Client: The target is a UspA domain-containing protein: MFDTVLFPIDRSRQALDTAAVALRLVQQHGSRLVLLSVVEAEDDPAAVAQLLEEARGSFEQAGVSCQVIEREGKPAFVIGDVADEINADVIVMGTRGIALESDQQSTAARVIQLAPCPVLVVP

The starting minibinder is: RNYEGYFYIFFPGDKSGFIFLLNADDIVVVDVKSEEQKKKAEKVFKEKAKKIKLEEFTLEVVIN

Co-folded model of the target and the binder:
């Protein structure tokens, strides 16, 4: 059903509930898990790479092998582009993308507008 | 399994304004105000879920 799951792990707070939902979804459906880290202009690339590897390691410890992707750009556009490239069936995101209202719409709201597939938002 | 662990699910291109929730049992739930809204929500789900391989998910409509 959900054959390919895209889980963007960006600079937001570590969301244990969001990762747990992604894990349960993958285990429930036997899905391919793709982790995505988006590197923005102001990010430290080494810190972003370490976060992505830590996430991959955590899923591996839970018995889930995953593919990892690291891309530079604006989060919502990159997430939408990657979802299209990998033919993702669902994107799993946390509500923390909603917390950036001071500058623009939240990342989650923009992903919902751009995504080629359903977006599952974890409160 | 229960319905307490709901997650929002947004379908591509859906501008209906309905709030669809997905639970751990692959049931999609939507709260509406009338039988007429129920028919609209069912139509939206059927059209959107068919395009994205979710046609086997069950839709549960709650009228409040």
């Amino acid at each position: 059903m959900f054959d390919t799951v895209l889980f963007p792990i960006d600079r937001s707070r570590q969301a244990l509930d969001t990762a747990a939902v992604a894990l349960r979804l993958v285990q429930q459906h036997g899905s391919r898990l793709v982790l995505l880290s988006v590197v923005e202009a102001e990010d430290d690339p080494a810190a972003v790479a370490q976060l992505l590897e830590e996430a991959r390691g955590s899923f591996e410890q839970a018995g889930v092998s995953c593919q990892v992707i690291e891309r530079e750009g604006k989060p919502a556009f990159v997430i939408g582009d990657v979802a299209d490239e990998i033919n993702a069936d669902v994107i799993v995101m946390g509500t923390r993308g909603i917390a950036l209202e001071s500058d623009q719409q939240s990342t989650a709201a923009r992903v919902i507008q751009l995504a080629p597939c359903p977006v599952l938002v974890v409160p | 399994r229960n319905y307490e662990g709901y997650f929002y699910i947004f379908f591509p291109g859906d501008k209906s304004g309905f709030i669809f929730l997905l639970n751990a049992d692959d049931i999609v739930v939507v709260d509406v105000k009338s039988e007429e809204q129920k028919k609209k929500a069912e139509k939206v789900f059927k059209e959107k879920a068919k395009k994205i391989k979710l046609e086997e998910f069950t839709l549960e409509v709650v009228i409040n």

Consultant: All structures and outcomes here come from computational prediction, not from laboratory measurement.

Client: What does F10T do to the binder?

Consultant: F10, on the first strand, rests against target I112 and V121 and shares a backbone hydrogen bond with V119. The mutation is predicted to impair binding. Threonine keeps I112 and adds a hydrogen bond to V119's backbone, but loses V121, suggesting that nonpolar coverage matters more.

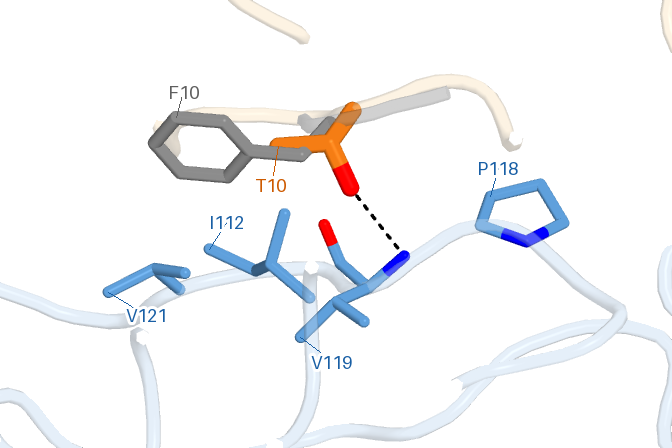
F10T, with the old side chain gray, the new one orange, and target I112, P118, V119 and V121 blue. In every panel, a dashed line is a polar contact in that particular model; some don't hold up in repeat predictions, and the text doesn't count them.

Client: What about I9L with A24M?

Consultant: Strand residue I9 touches target P118, while loop residue A24 hydrogen-bonds through its backbone to target Q28. The modelled interaction gets much stronger, making this the working design. L9 contacts target L120 instead, M24 keeps the bond and adds packing against target R24 and L25, and binder F57 reaches target H29. Better nonpolar packing probably helps, though neither mutation can take sole credit.

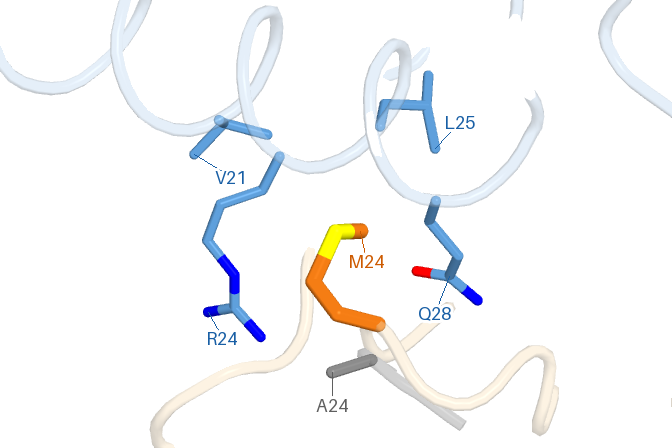
A24M beside target V21, R24, L25 and Q28.

Client: And Y6L?

Consultant: Y6, in a loop, only grazes target P123. This design is expected to be a weaker binder. Leucine grazes the same residue, so the contacts don't explain the loss.

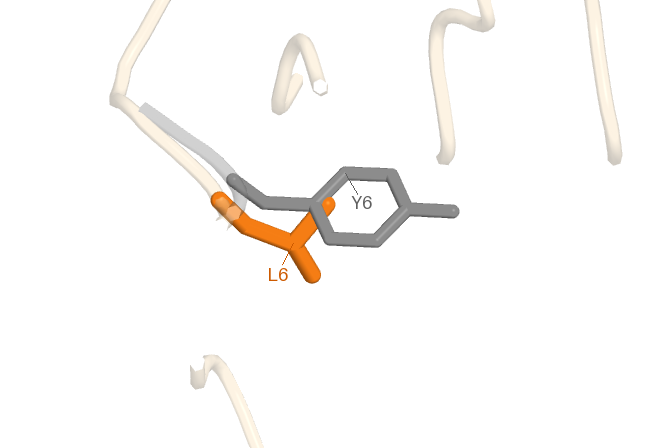
Y6L, with no target residue near enough to draw.

Client: What happens with M24P?

Consultant: M24 lies against target R24 and L25 and bonds to Q28. The modelled interaction weakens. Proline retains the bond but loses both packing contacts, which apparently outweighs a new contact between binder Y8 and target V121.

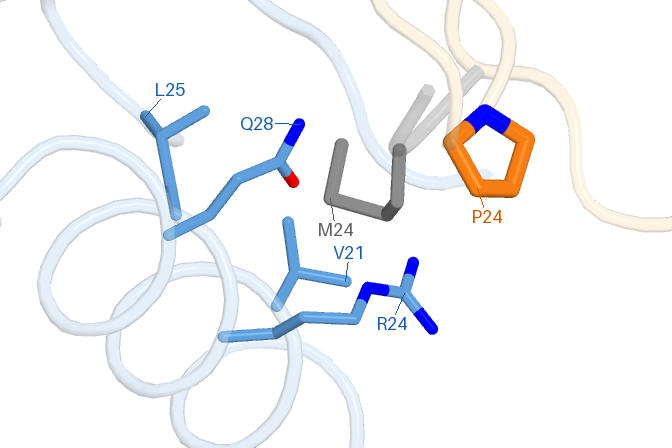
M24P near target R24, L25 and Q28.

Client: And M24S, at the same position?

Consultant: Replacing that methionine with serine is also predicted to impair binding. Serine keeps the Q28 bond and both touches and hydrogen-bonds to target R24, but misses L25. A small polar group seems a poor substitute for a long nonpolar one.

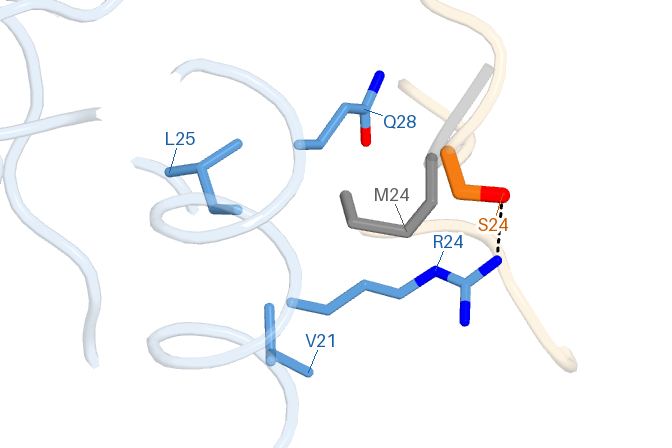
M24S near target R24, L25 and Q28.

Client: How about M24R?

Consultant: Again starting from methionine against target R24 and L25, the result is expected to be a weaker binder. The arginine touches target R24 but loses L25 and the Q28 bond, and the neighboring positive charges probably repel. M24 stays.

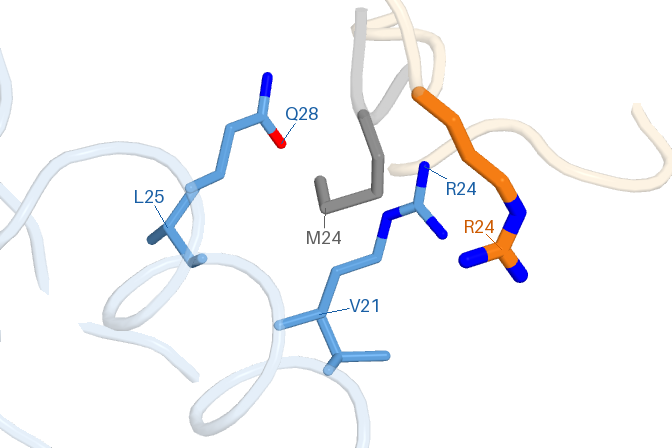
Binder M24R with target V21, R24, L25 and Q28.

Client: What does E56D do?

Consultant: Loop residue E56 just brushes target M1. Predicted binding is essentially unchanged. Aspartate sits more closely against M1 with the same charge, apparently too small a difference to matter, so E56 remains.

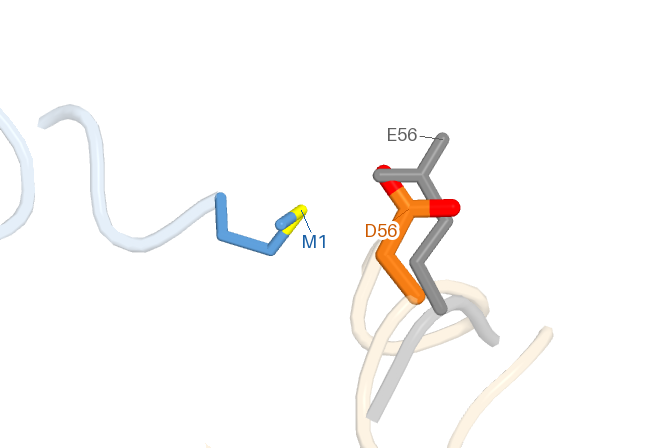
E56D beside target M1.

Client: And D26N together with K53G?

Consultant: D26, on the third strand, hydrogen-bonds to target Q28 and H29, while loop residue K53 skims target M1. The modelled interaction stays about the same. N26 bonds only to Q28, G53 still skims M1, and binder L54 gains contact with M1. These changes may be minor or may cancel, and neither mutation is kept.

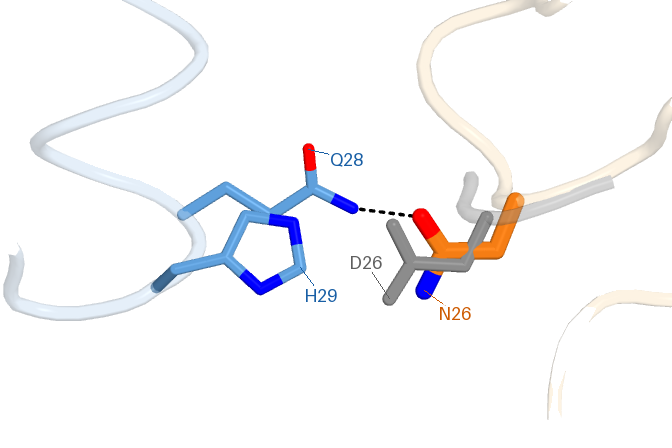
D26N with target Q28 and H29.

Client: What about F7V with M24L?

Consultant: F7, on the first strand, covers target V21, L120 and V122, and M24 meets target R24, L25 and Q28. The pair is predicted to impair binding severely. The binder cannot be placed reliably, so there are no trustworthy contacts to show which mutation is responsible.

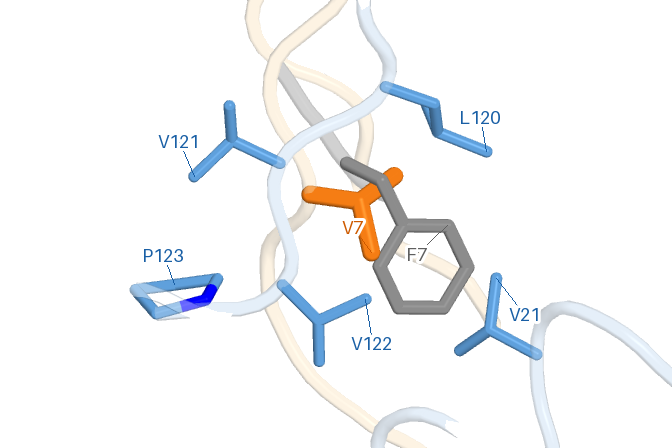
F7V near target V21, L120 and V122.

Client: And F7V with K53G?

Consultant: F7 starts on that same nonpolar patch, with K53 at the fringe of target M1. This is expected to be a stronger binder and becomes the working design. V7 keeps all three partners and G53 remains marginal, so the contacts offer no clear cause. Since valine is acceptable here, the previous loss may reflect M24L or its combination with V7.

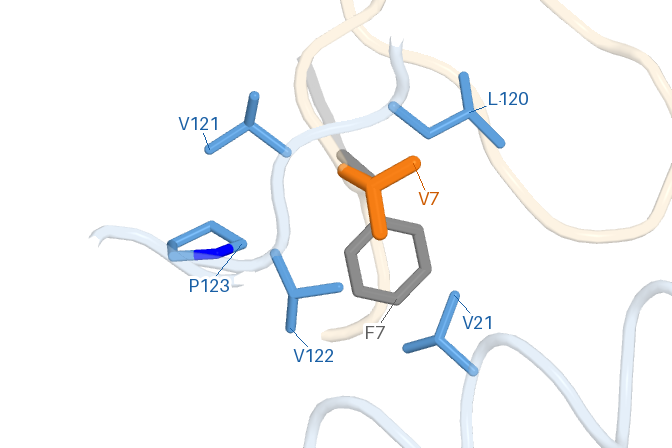
F7V alongside target V21, L120, V121, V122 and P123.

Client: How do L9F and D26Q fare?

Consultant: L9 touches target L120, and D26 bonds to target Q28 and H29. The modelled interaction gets weaker. F9 reaches both P118 and L120, but Q26 loses both bonds and hardly reaches H29. Either the lost bonds or crowding by the ring could be responsible.

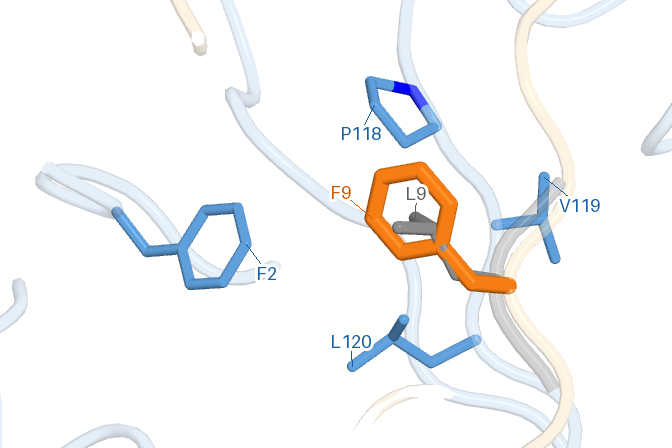
L9F among target F2, P118, V119 and L120.

Client: What about Y8W and F10Y?

Consultant: Y8 pairs its backbone with target V121 and leans on P123, while F10 covers target I112 and V121. Together the mutations are predicted to impair binding. The backbone bonds persist, W8 packs against V121 instead of P123, and Y10 keeps phenylalanine's partners. Losing P123 or bringing a hydroxyl to a nonpolar surface might be the cost.

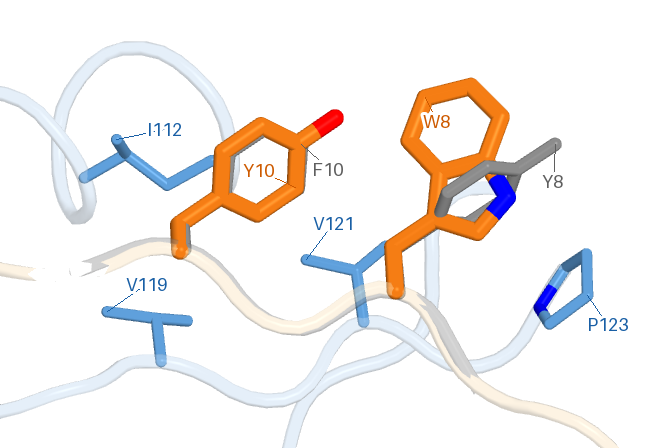
Y8W and F10Y with target I112, V119, V121 and P123.

Client: And P12W?

Consultant: Loop residue P12 nestles against target P116, C117 and P118. This design is expected to be a far weaker binder. Tryptophan touches the same three, so contacts alone don't account for it. Proline's compact ring, which restricts the backbone, may hold the loop in a useful shape.

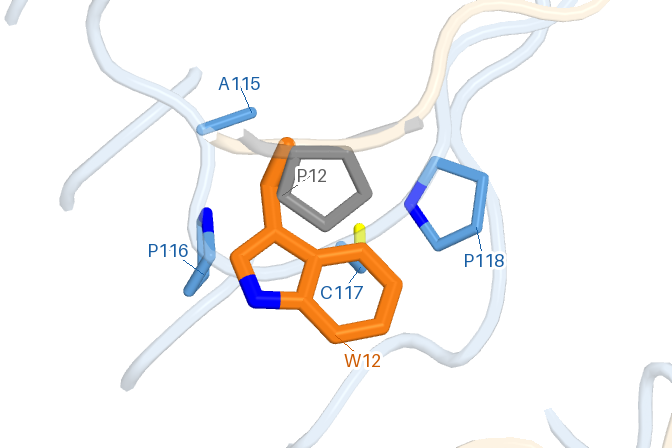
P12W beside target A115, P116, C117 and P118.

Client: What does I52Y do?

Consultant: I52, in the binder's helix, touches target P118. The mutation is predicted to improve binding and joins the working design. Tyrosine spans target C117 and P118, binder F11 gains P118, and binder P12 gives up P116. The broad ring plausibly covers this target loop better.

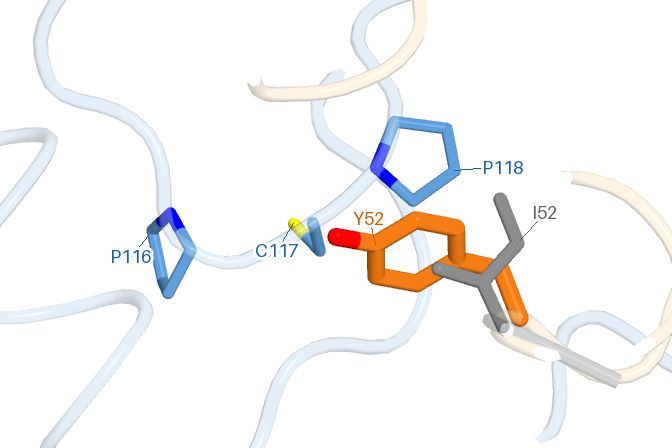
I52Y with target P116, C117 and P118.

Client: How about P12K with M24I?

Consultant: P12 now rests on target C117 and P118, while M24 touches target R24 and bonds to Q28. The modelled interaction becomes weaker. I24 preserves those contacts, whereas K12 leaves its partners for target Q113. That points toward lysine, although isoleucine may contribute.

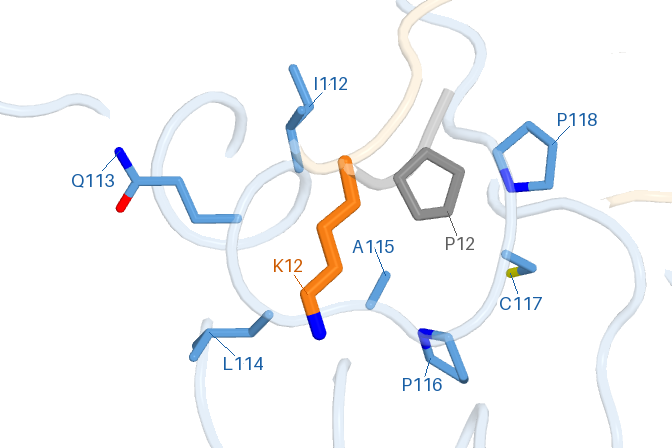
P12K beside the target stretch from I112 to P118.

Client: And L9N with F10I?

Consultant: L9 meets target L120, and F10 covers target I112 and V121 while pairing with V119. A much weaker binder is expected, and its position on the target is uncertain. A polar side chain at 9 and the loss of the ring at 10 may undermine the strand's packing, but their effects can't be separated.

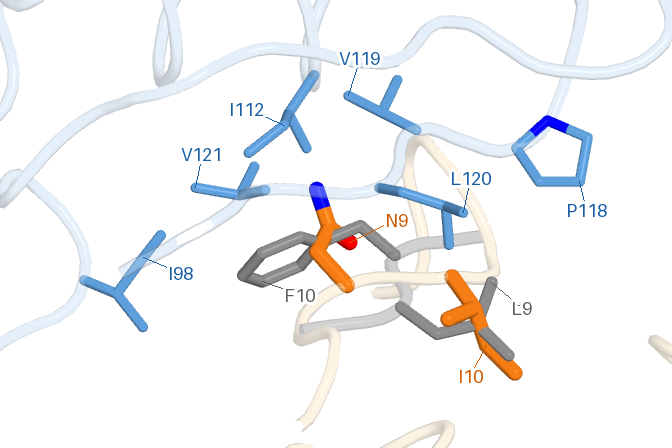
L9N and F10I laid onto the earlier design's pose, near target I112, V119, L120 and V121.

Client: What happens with Y8F?

Consultant: Y8 shares a backbone bond with target V121 and lies against P123. Predicted binding holds about level. Phenylalanine keeps both contacts, suggesting the hydroxyl is dispensable. The working design retains Y8.

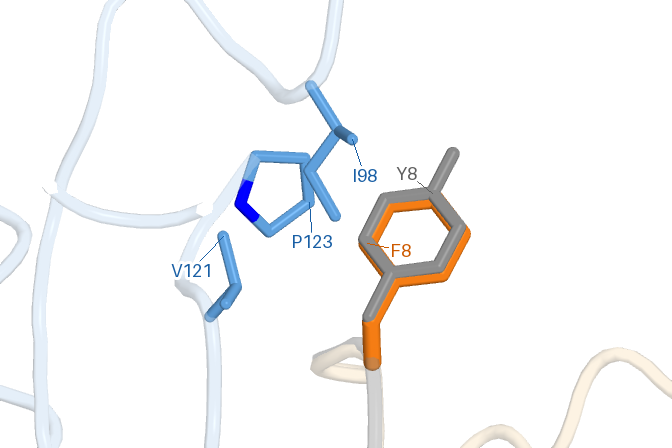
Y8F near target I98, V121 and P123.

Client: Which design comes out best overall?

Consultant: The one carrying F7V, I9L, A24M, I52Y and K53G. It is predicted to bind far more strongly than the start, with a confidently modelled interface: RNYEGYVYLFFPGDKSGFIFLLNMDDIVVVDVKSEEQKKKAEKVFKEKAKKYGLEEFTLEVVIN

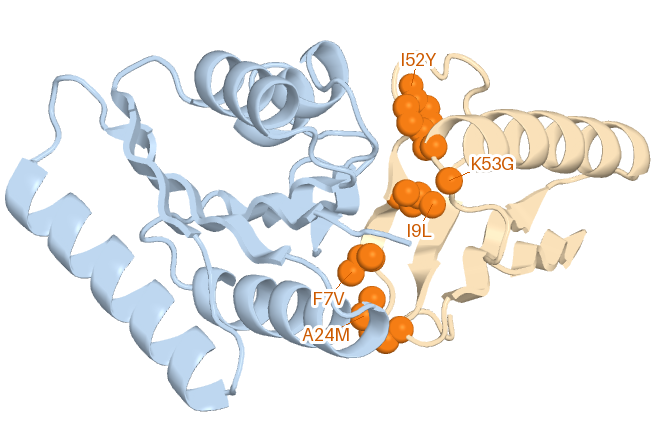
The final complex, with the target pale blue, the binder pale orange, and side chains that differ from the start as orange spheres.

Client: So what does this target want from a binder?

Consultant: The predictions favor a strand that pairs its backbone with target V119 and V121 and carries largely nonpolar side chains. That means valine at 7 and leucine at 9 around target L120, though each arrives with another mutation, tyrosine or phenylalanine at 8 against target P123, and phenylalanine at 10 over target I112 and V121.

Around that strand, they favor proline at 12 and tyrosine at 52 against target C117 and P118, and methionine at 24 against target R24. Binder D26 supplies hydrogen bonds to target Q28 and H29, while binder L54, E56 and F57 cover target M1 and F2. The predictions argue against threonine at 10, tryptophan at 12, leucine at 6, and proline, serine or a positively charged arginine at 24. At both 10 and 24, an added hydrogen bond does not appear to repay lost packing.